User: The target is an ImmA/IrrE family metallo-endopeptidase from an Actinomycetota bacterium.

Target sequence: MTHISELIAEARHGARHFARCSTEQALVYSCERVASRHVPLRELTKRDVESIVEDICMVEDIDIPFIQFGGRTGRCTAWADRTTHTIGFMRRNPTLDDVIHEISHLVSRGDGHDDLFRSTLVRLGRRHAGVEWASLMHHLFVGVGLDQSDW

Starting nanobody, numbered sequentially: QVQLQESGGGLVQAGSSLRLACAATGSDVKILSAGWYRQAPGKQRGMVAIILLSDRTFYADSVKGRFTISRDNAKNTVYLQMNSLKPEDTATYYCHADISGTTTTTGSSRWYWGQGTQVTVSS

This is the structural model for those sequences.
């Protein structure tokens, strides 16, 4: 049985793993890791990634990005580059949450992990990954203090 | 349009019970997931309990075994049953919920906060 305090503590502790990130960025990454541990999302084939990205782009009315698989980008497991309209993944079988995270940068039109990015991530997660994962993500963001300013 | 309305708070003695309710009002809306949060004066808002769409529940350590979150989908209502209340439970309690059937603007969350209900536990 898992206590919410333990999930929040796990997210805060895990954020220390991202010492070169801003506090906001580190907390977002850590919340994602916690949520995906407790509501696992499937690994996707290359064709699944392409199909899901196309579906998201159609609904959000943005151009389909170039999708890069494999290769090296420092220590990132995934990335988005708004100037080249590209998302990329170190793994050839990224998880659905990784895909939604990177496309959320293009949909929100920002490179950061601010309120707009987080609300986009939860909204896209709800539609394309499921209410369960998206709800947990949102509660974790609130629990670590990221979305309390909207009172 | 859509509102979350908390009720059931009050002033009670330690050891008492209260049942909070959070009702979603509005046409054709449903609560998908919800949580109860609480805030004491001068403190950050803290998570008390959440219930996910699958009815999985998570509780803060301080309330586990004493509080129970539940919902009644027919009434579009989420409850917090609070037993064995302690003075440390004194706070404003807020419902926070994901509501289906609402239209969000670009970038807006579908998540709503209630206005809060006060729970005061005297020793």

Reply: Every structure and binding outcome here is predicted by computation rather than measured.

User: What does G107D do in the binder's CDR3?

Reply: G107D is predicted to boost binding. Glycine grazes target S119, whereas aspartate grazes target R127. Binder S109 gains a hydrogen bond to target R126, while binder D98 stops packing against it. A negative charge may suit this arginine-rich patch. This candidate becomes the parent.

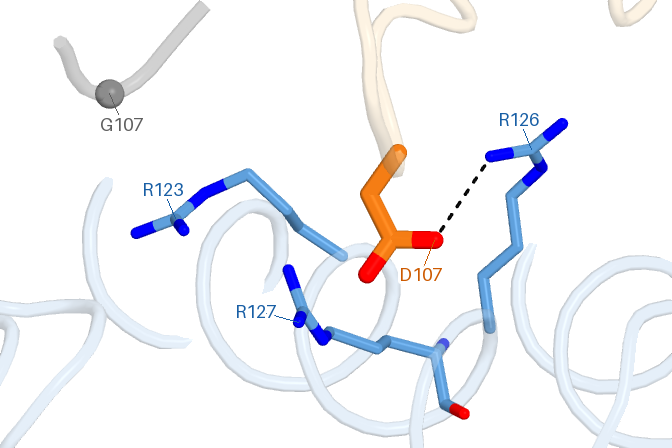
G107D near target R123, R126 and R127, with the old binder overlaid on the new pose, the old side chain gray, the new orange and target residues blue. Only one of the repeated predictions is pictured each time, with dashes for its possible hydrogen bonds; a bond that most other predictions lack is treated as absent in the text.

User: What about A34S in CDR1?

Reply: A34S is computed to be unfavorable. Either side chain only brushes target H139, and binder M47 loses its contact with target G143. The added hydroxyl finds no target partner, which may make it a liability. The parent keeps A34.

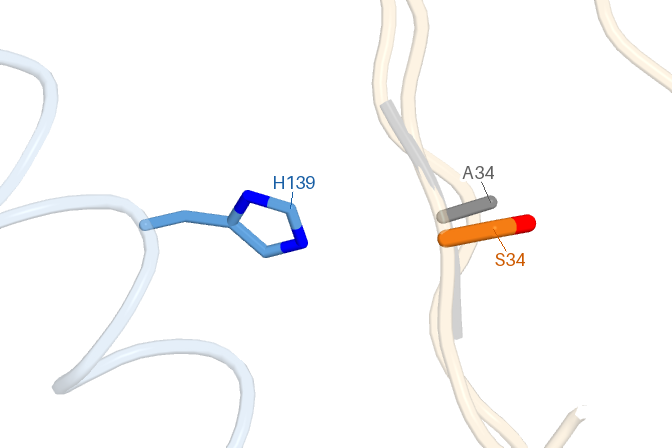
A34S beside target H139.

User: How does L52H/H96N fare?

Reply: L52H/H96N is predicted to diminish binding sharply. In the parent, L52 in CDR2 rests against target E132 and L136, and H96 in CDR3 hydrogen-bonds to target H138. The candidate has no reliable bound arrangement, and either mutation could be responsible.

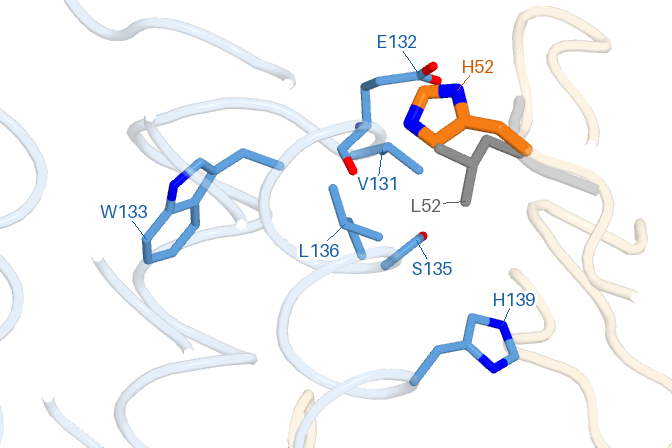
L52H overlaid on the parent's pose, among target V131, E132, W133, S135, L136 and H139.

User: And F58A/H96A?

Reply: This pair is computed to be strongly unfavorable. The alanines remove both the CDR2 ring that lies against target T2, I4 and L7 and the histidine that bonds to target H138. The binder cannot be placed with confidence. Losing H96 is common to this candidate and the previous one, making it a suspect.

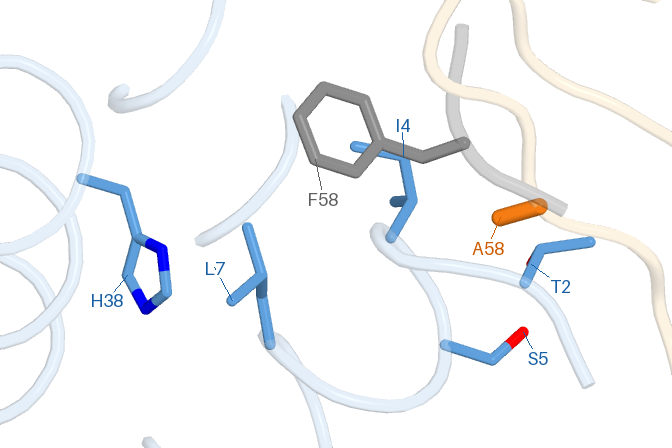
F58A with target T2, I4, S5, L7 and H38.

User: What happens with L53P in CDR2?

Reply: L53P is computed to be favorable. Leucine contacts target V131 and makes a backbone hydrogen bond to target E132, while proline nestles against V131, E132 and S135. Binder L32, S33 and M47 lose contacts with target V131, S135 and G143, respectively. Proline's broader fit against the helix, and perhaps a stiffer loop, may outweigh those losses. L53P joins G107D in the parent.

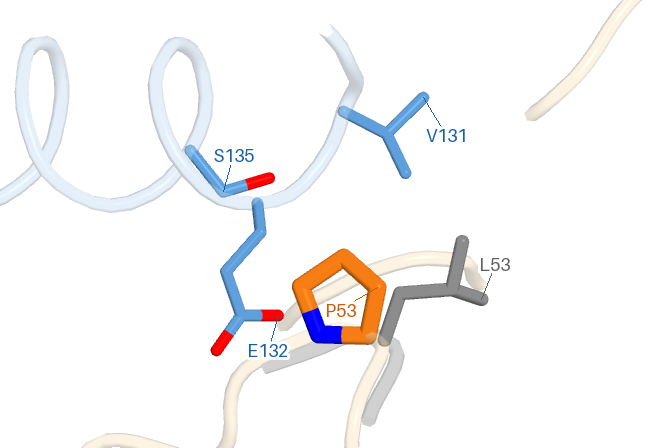
L53P with target V131, E132 and S135.

User: How about A34H/Y59W?

Reply: A34H/Y59W is predicted to diminish binding. Position 34 still only skims target H139. In CDR2, position 59 keeps its backbone-to-backbone hydrogen bond with target I4, which needs no particular side chain. Binder S109 even picks up a bond to target R126, so the contacts do not explain the decline.

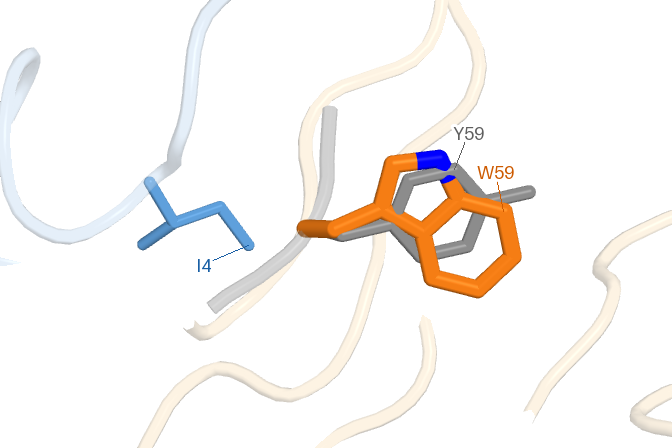
Y59W beside target I4.

User: What if position 107 changes again, with D107W?

Reply: Predicted binding is essentially unchanged by D107W. In the current parent, aspartate lightly touches target R123, whereas tryptophan lies against target R127. Binder D61 and S109 add hydrogen bonds to target S5 and R126, respectively. Extra contacts need not make a better design, and D107 stays.

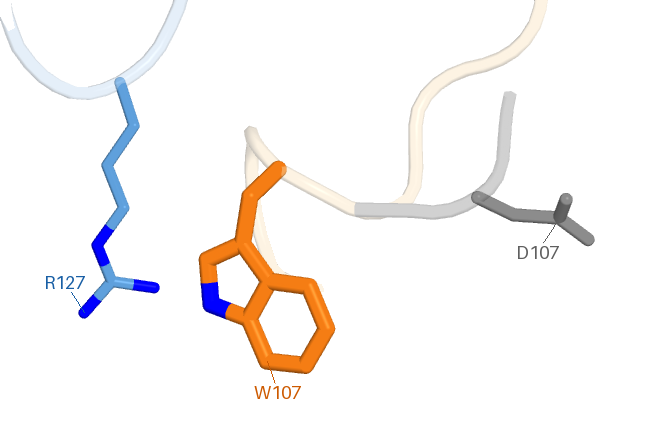
D107W near target R127, with the old binder overlaid on the new pose.

User: And next door, T106P?

Reply: T106P is computed to be about neutral. Threonine hardly reaches target R127, and proline makes no lasting contact, suggesting that this position contributes little to the interface. The parent is unchanged.

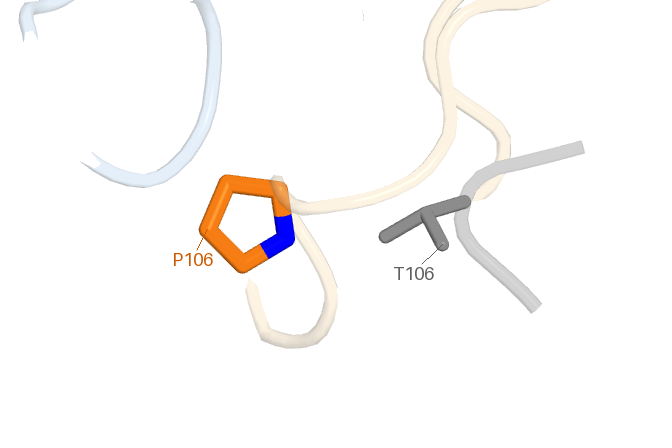
T106P, with the old binder overlaid on the new pose and no target residue close enough to draw.

User: What does S33Y/A34P do to CDR1?

Reply: S33Y/A34P is predicted to diminish binding greatly. Serine 33 hydrogen-bonds to target H139. Tyrosine bonds to it through the backbone and spreads across target R126, V131 and S135, while binder W111 loses contact with S135. Proline, like alanine, only grazes H139. The tyrosine may crowd W111, or the proline may distort the backbone, but their effects cannot be separated.

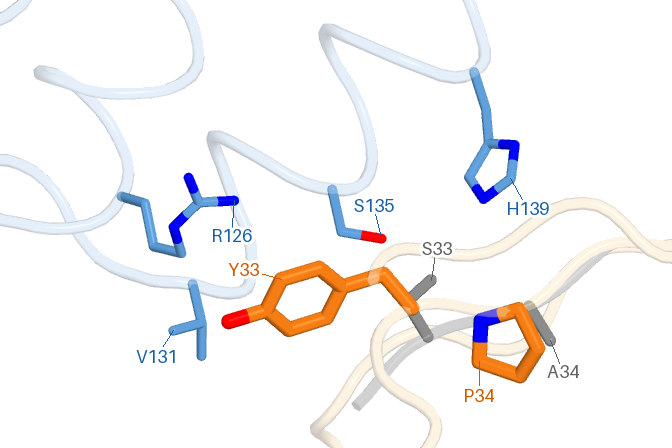
S33Y/A34P with target R126, V131, S135 and H139.

User: What comes of F58S/D98S?

Reply: F58S/D98S is predicted to boost binding. Serine 58 still touches target I4 and L7 but gives up T2. In CDR3, D98's salt bridge to target R126 disappears, and S98 has no stable partner. Binder S109 gains a hydrogen bond to R126, while binder D61 and K64 lose theirs to target S5 and H3.

These changes, mostly losses, do not readily explain the gain, and the S109 bond also appears in candidates that do not improve. Neither mutation can be credited alone, and both enter the parent.

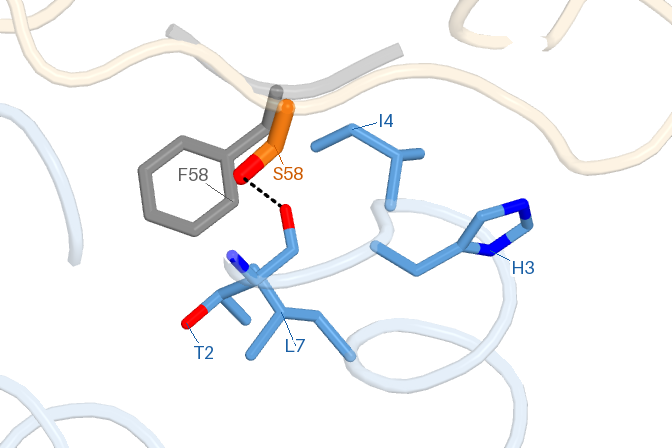
F58S with target T2, H3, I4 and L7.

User: How does H96L/W111Y in CDR3 compare?

Reply: H96L/W111Y is computed to be highly unfavorable. Leucine touches target H138 and H139 but cannot supply histidine's hydrogen bond. W111 lies against target S135, H138 and H139, whereas tyrosine meets V122, R126 and H138.

Elsewhere, binder S33 switches its bond from target H139 to S135, binder L52 leaves target L136, and binder R56 loses its bond to the backbone of target H38. Binder Y37 and M47 gain packing against target H139 and S5, apparently too little to compensate.

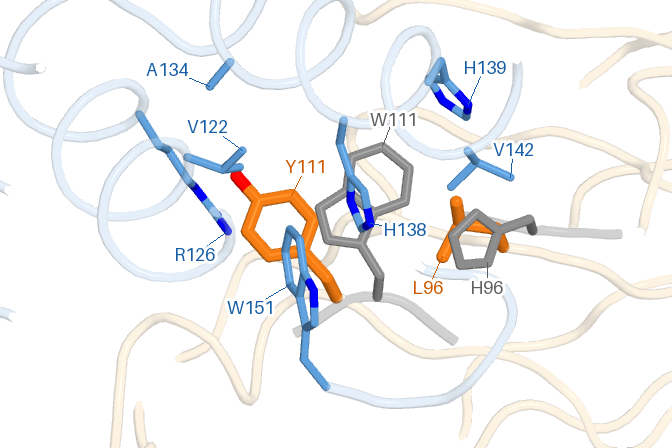
H96L/W111Y among target V122, R126, A134, H138, H139, V142 and W151.

User: What about P53L/W111T?

Reply: Together they are predicted to diminish binding severely. Binder P53 and W111 both adjoin target S135 in the parent, and without them no dependable pose emerges. Leucine 53 supports a bound pose in earlier parents, so shrinking the broad tryptophan ring to threonine is the likelier cause, though it is not isolated.

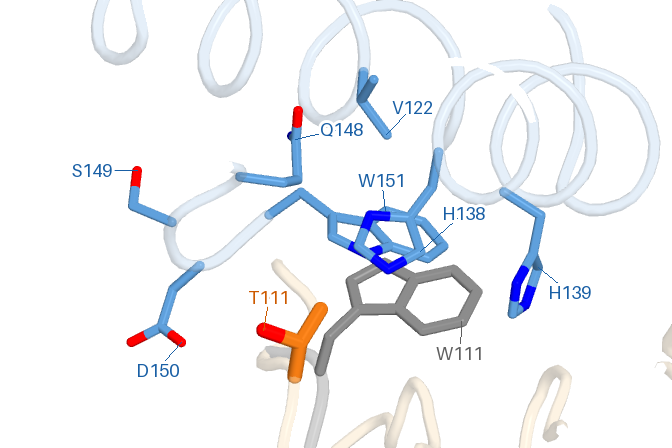
W111T with target V122, H138, H139, Q148, S149, D150 and W151.

User: And H96Q alone?

Reply: H96Q is computed to be very unfavorable. The parent's histidine bonds to target H138, and although glutamine can also form hydrogen bonds, the candidate has no trustworthy pose. This single mutation shows that position 96 matters by itself, probably through the ring's shape and bonding geometry.

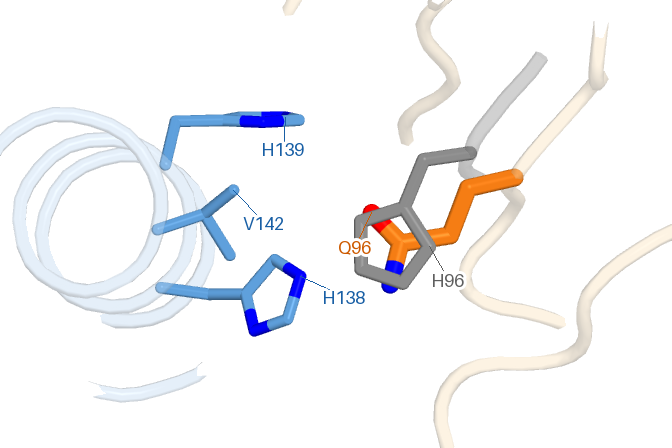
H96Q with target H138, H139 and V142.

User: What does S33T do?

Reply: S33T is predicted to diminish binding substantially. Threonine keeps the hydrogen bond to target H139 and adds contact with target S135, but the binder shifts. Its R56 and S109 lose their bonds to target H38 and R126, respectively. Even an extra methyl group seems too much for this spot.

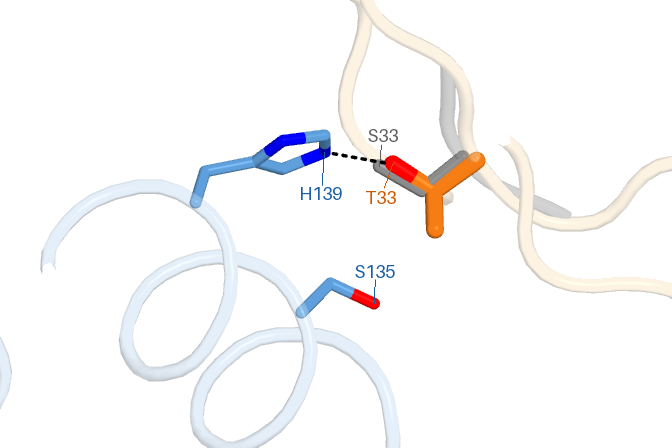
S33T beside target S135 and H139.

User: How does G101S/W111K fare?

Reply: G101S/W111K is computed to be deeply unfavorable. Binder G101 has no consistent target contact, while W111 covers target S135, H138 and H139. The candidate cannot be positioned reliably. Exchanging a flat aromatic surface for flexible, charged lysine is the likelier cause, although losing glycine could also alter CDR3's shape.

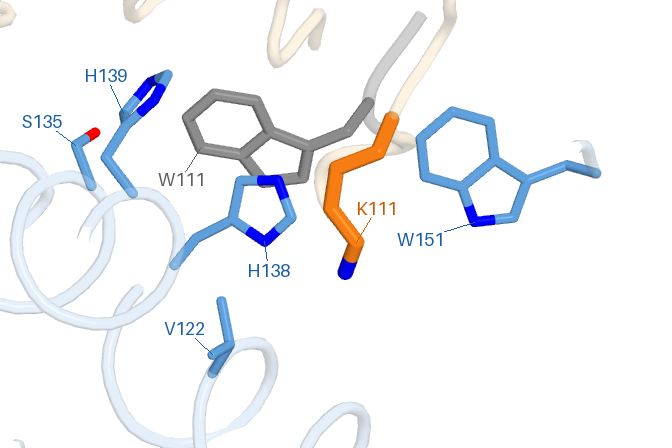
W111K with target V122, S135, H138, H139 and W151.

User: Which design is best overall?

Reply: The best carries L53P/F58S/D98S/G107D. It is predicted to bind far better than the starting nanobody, with a confidently modelled interface.

Its sequence is: QVQLQESGGGLVQAGSSLRLACAATGSDVKILSAGWYRQAPGKQRGMVAIILPSDRTSYADSVKGRFTISRDNAKNTVYLQMNSLKPEDTATYYCHASISGTTTTTDSSRWYWGQGTQVTVSS

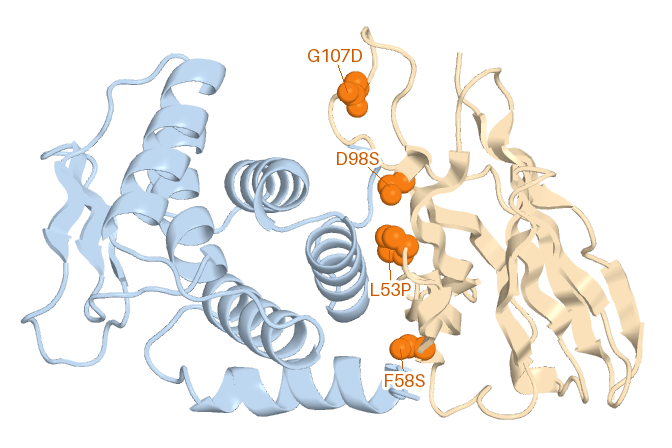
The whole final complex, with the target pale blue, the binder pale orange and side chains that differ from the start as orange spheres.

User: What does this target want from a binder?

Reply: The predictions favor a close fit along the target helix running from V131 to V142. On the binder, that means histidine at 96 to bond with target H138, a small serine at 33 to bond with target H139, and probably tryptophan at 111 to cover both histidines and S135. Framework Y37 also bonds to H139 and joins binder W113 against target V142, though neither framework position is varied here.

In CDR2, proline is favored over leucine at 53. Around it, binder L52 packs against the helix, while S54 and R56 offer target E132 hydrogen bonds and a salt bridge. Aspartate or tryptophan suits position 107 near the target's arginines, and serines at 58 and 98 are favored as a pair.

The predictions argue against replacing H96 or W111, enlarging S33 or A34, and assuming that more contacts make a better binder.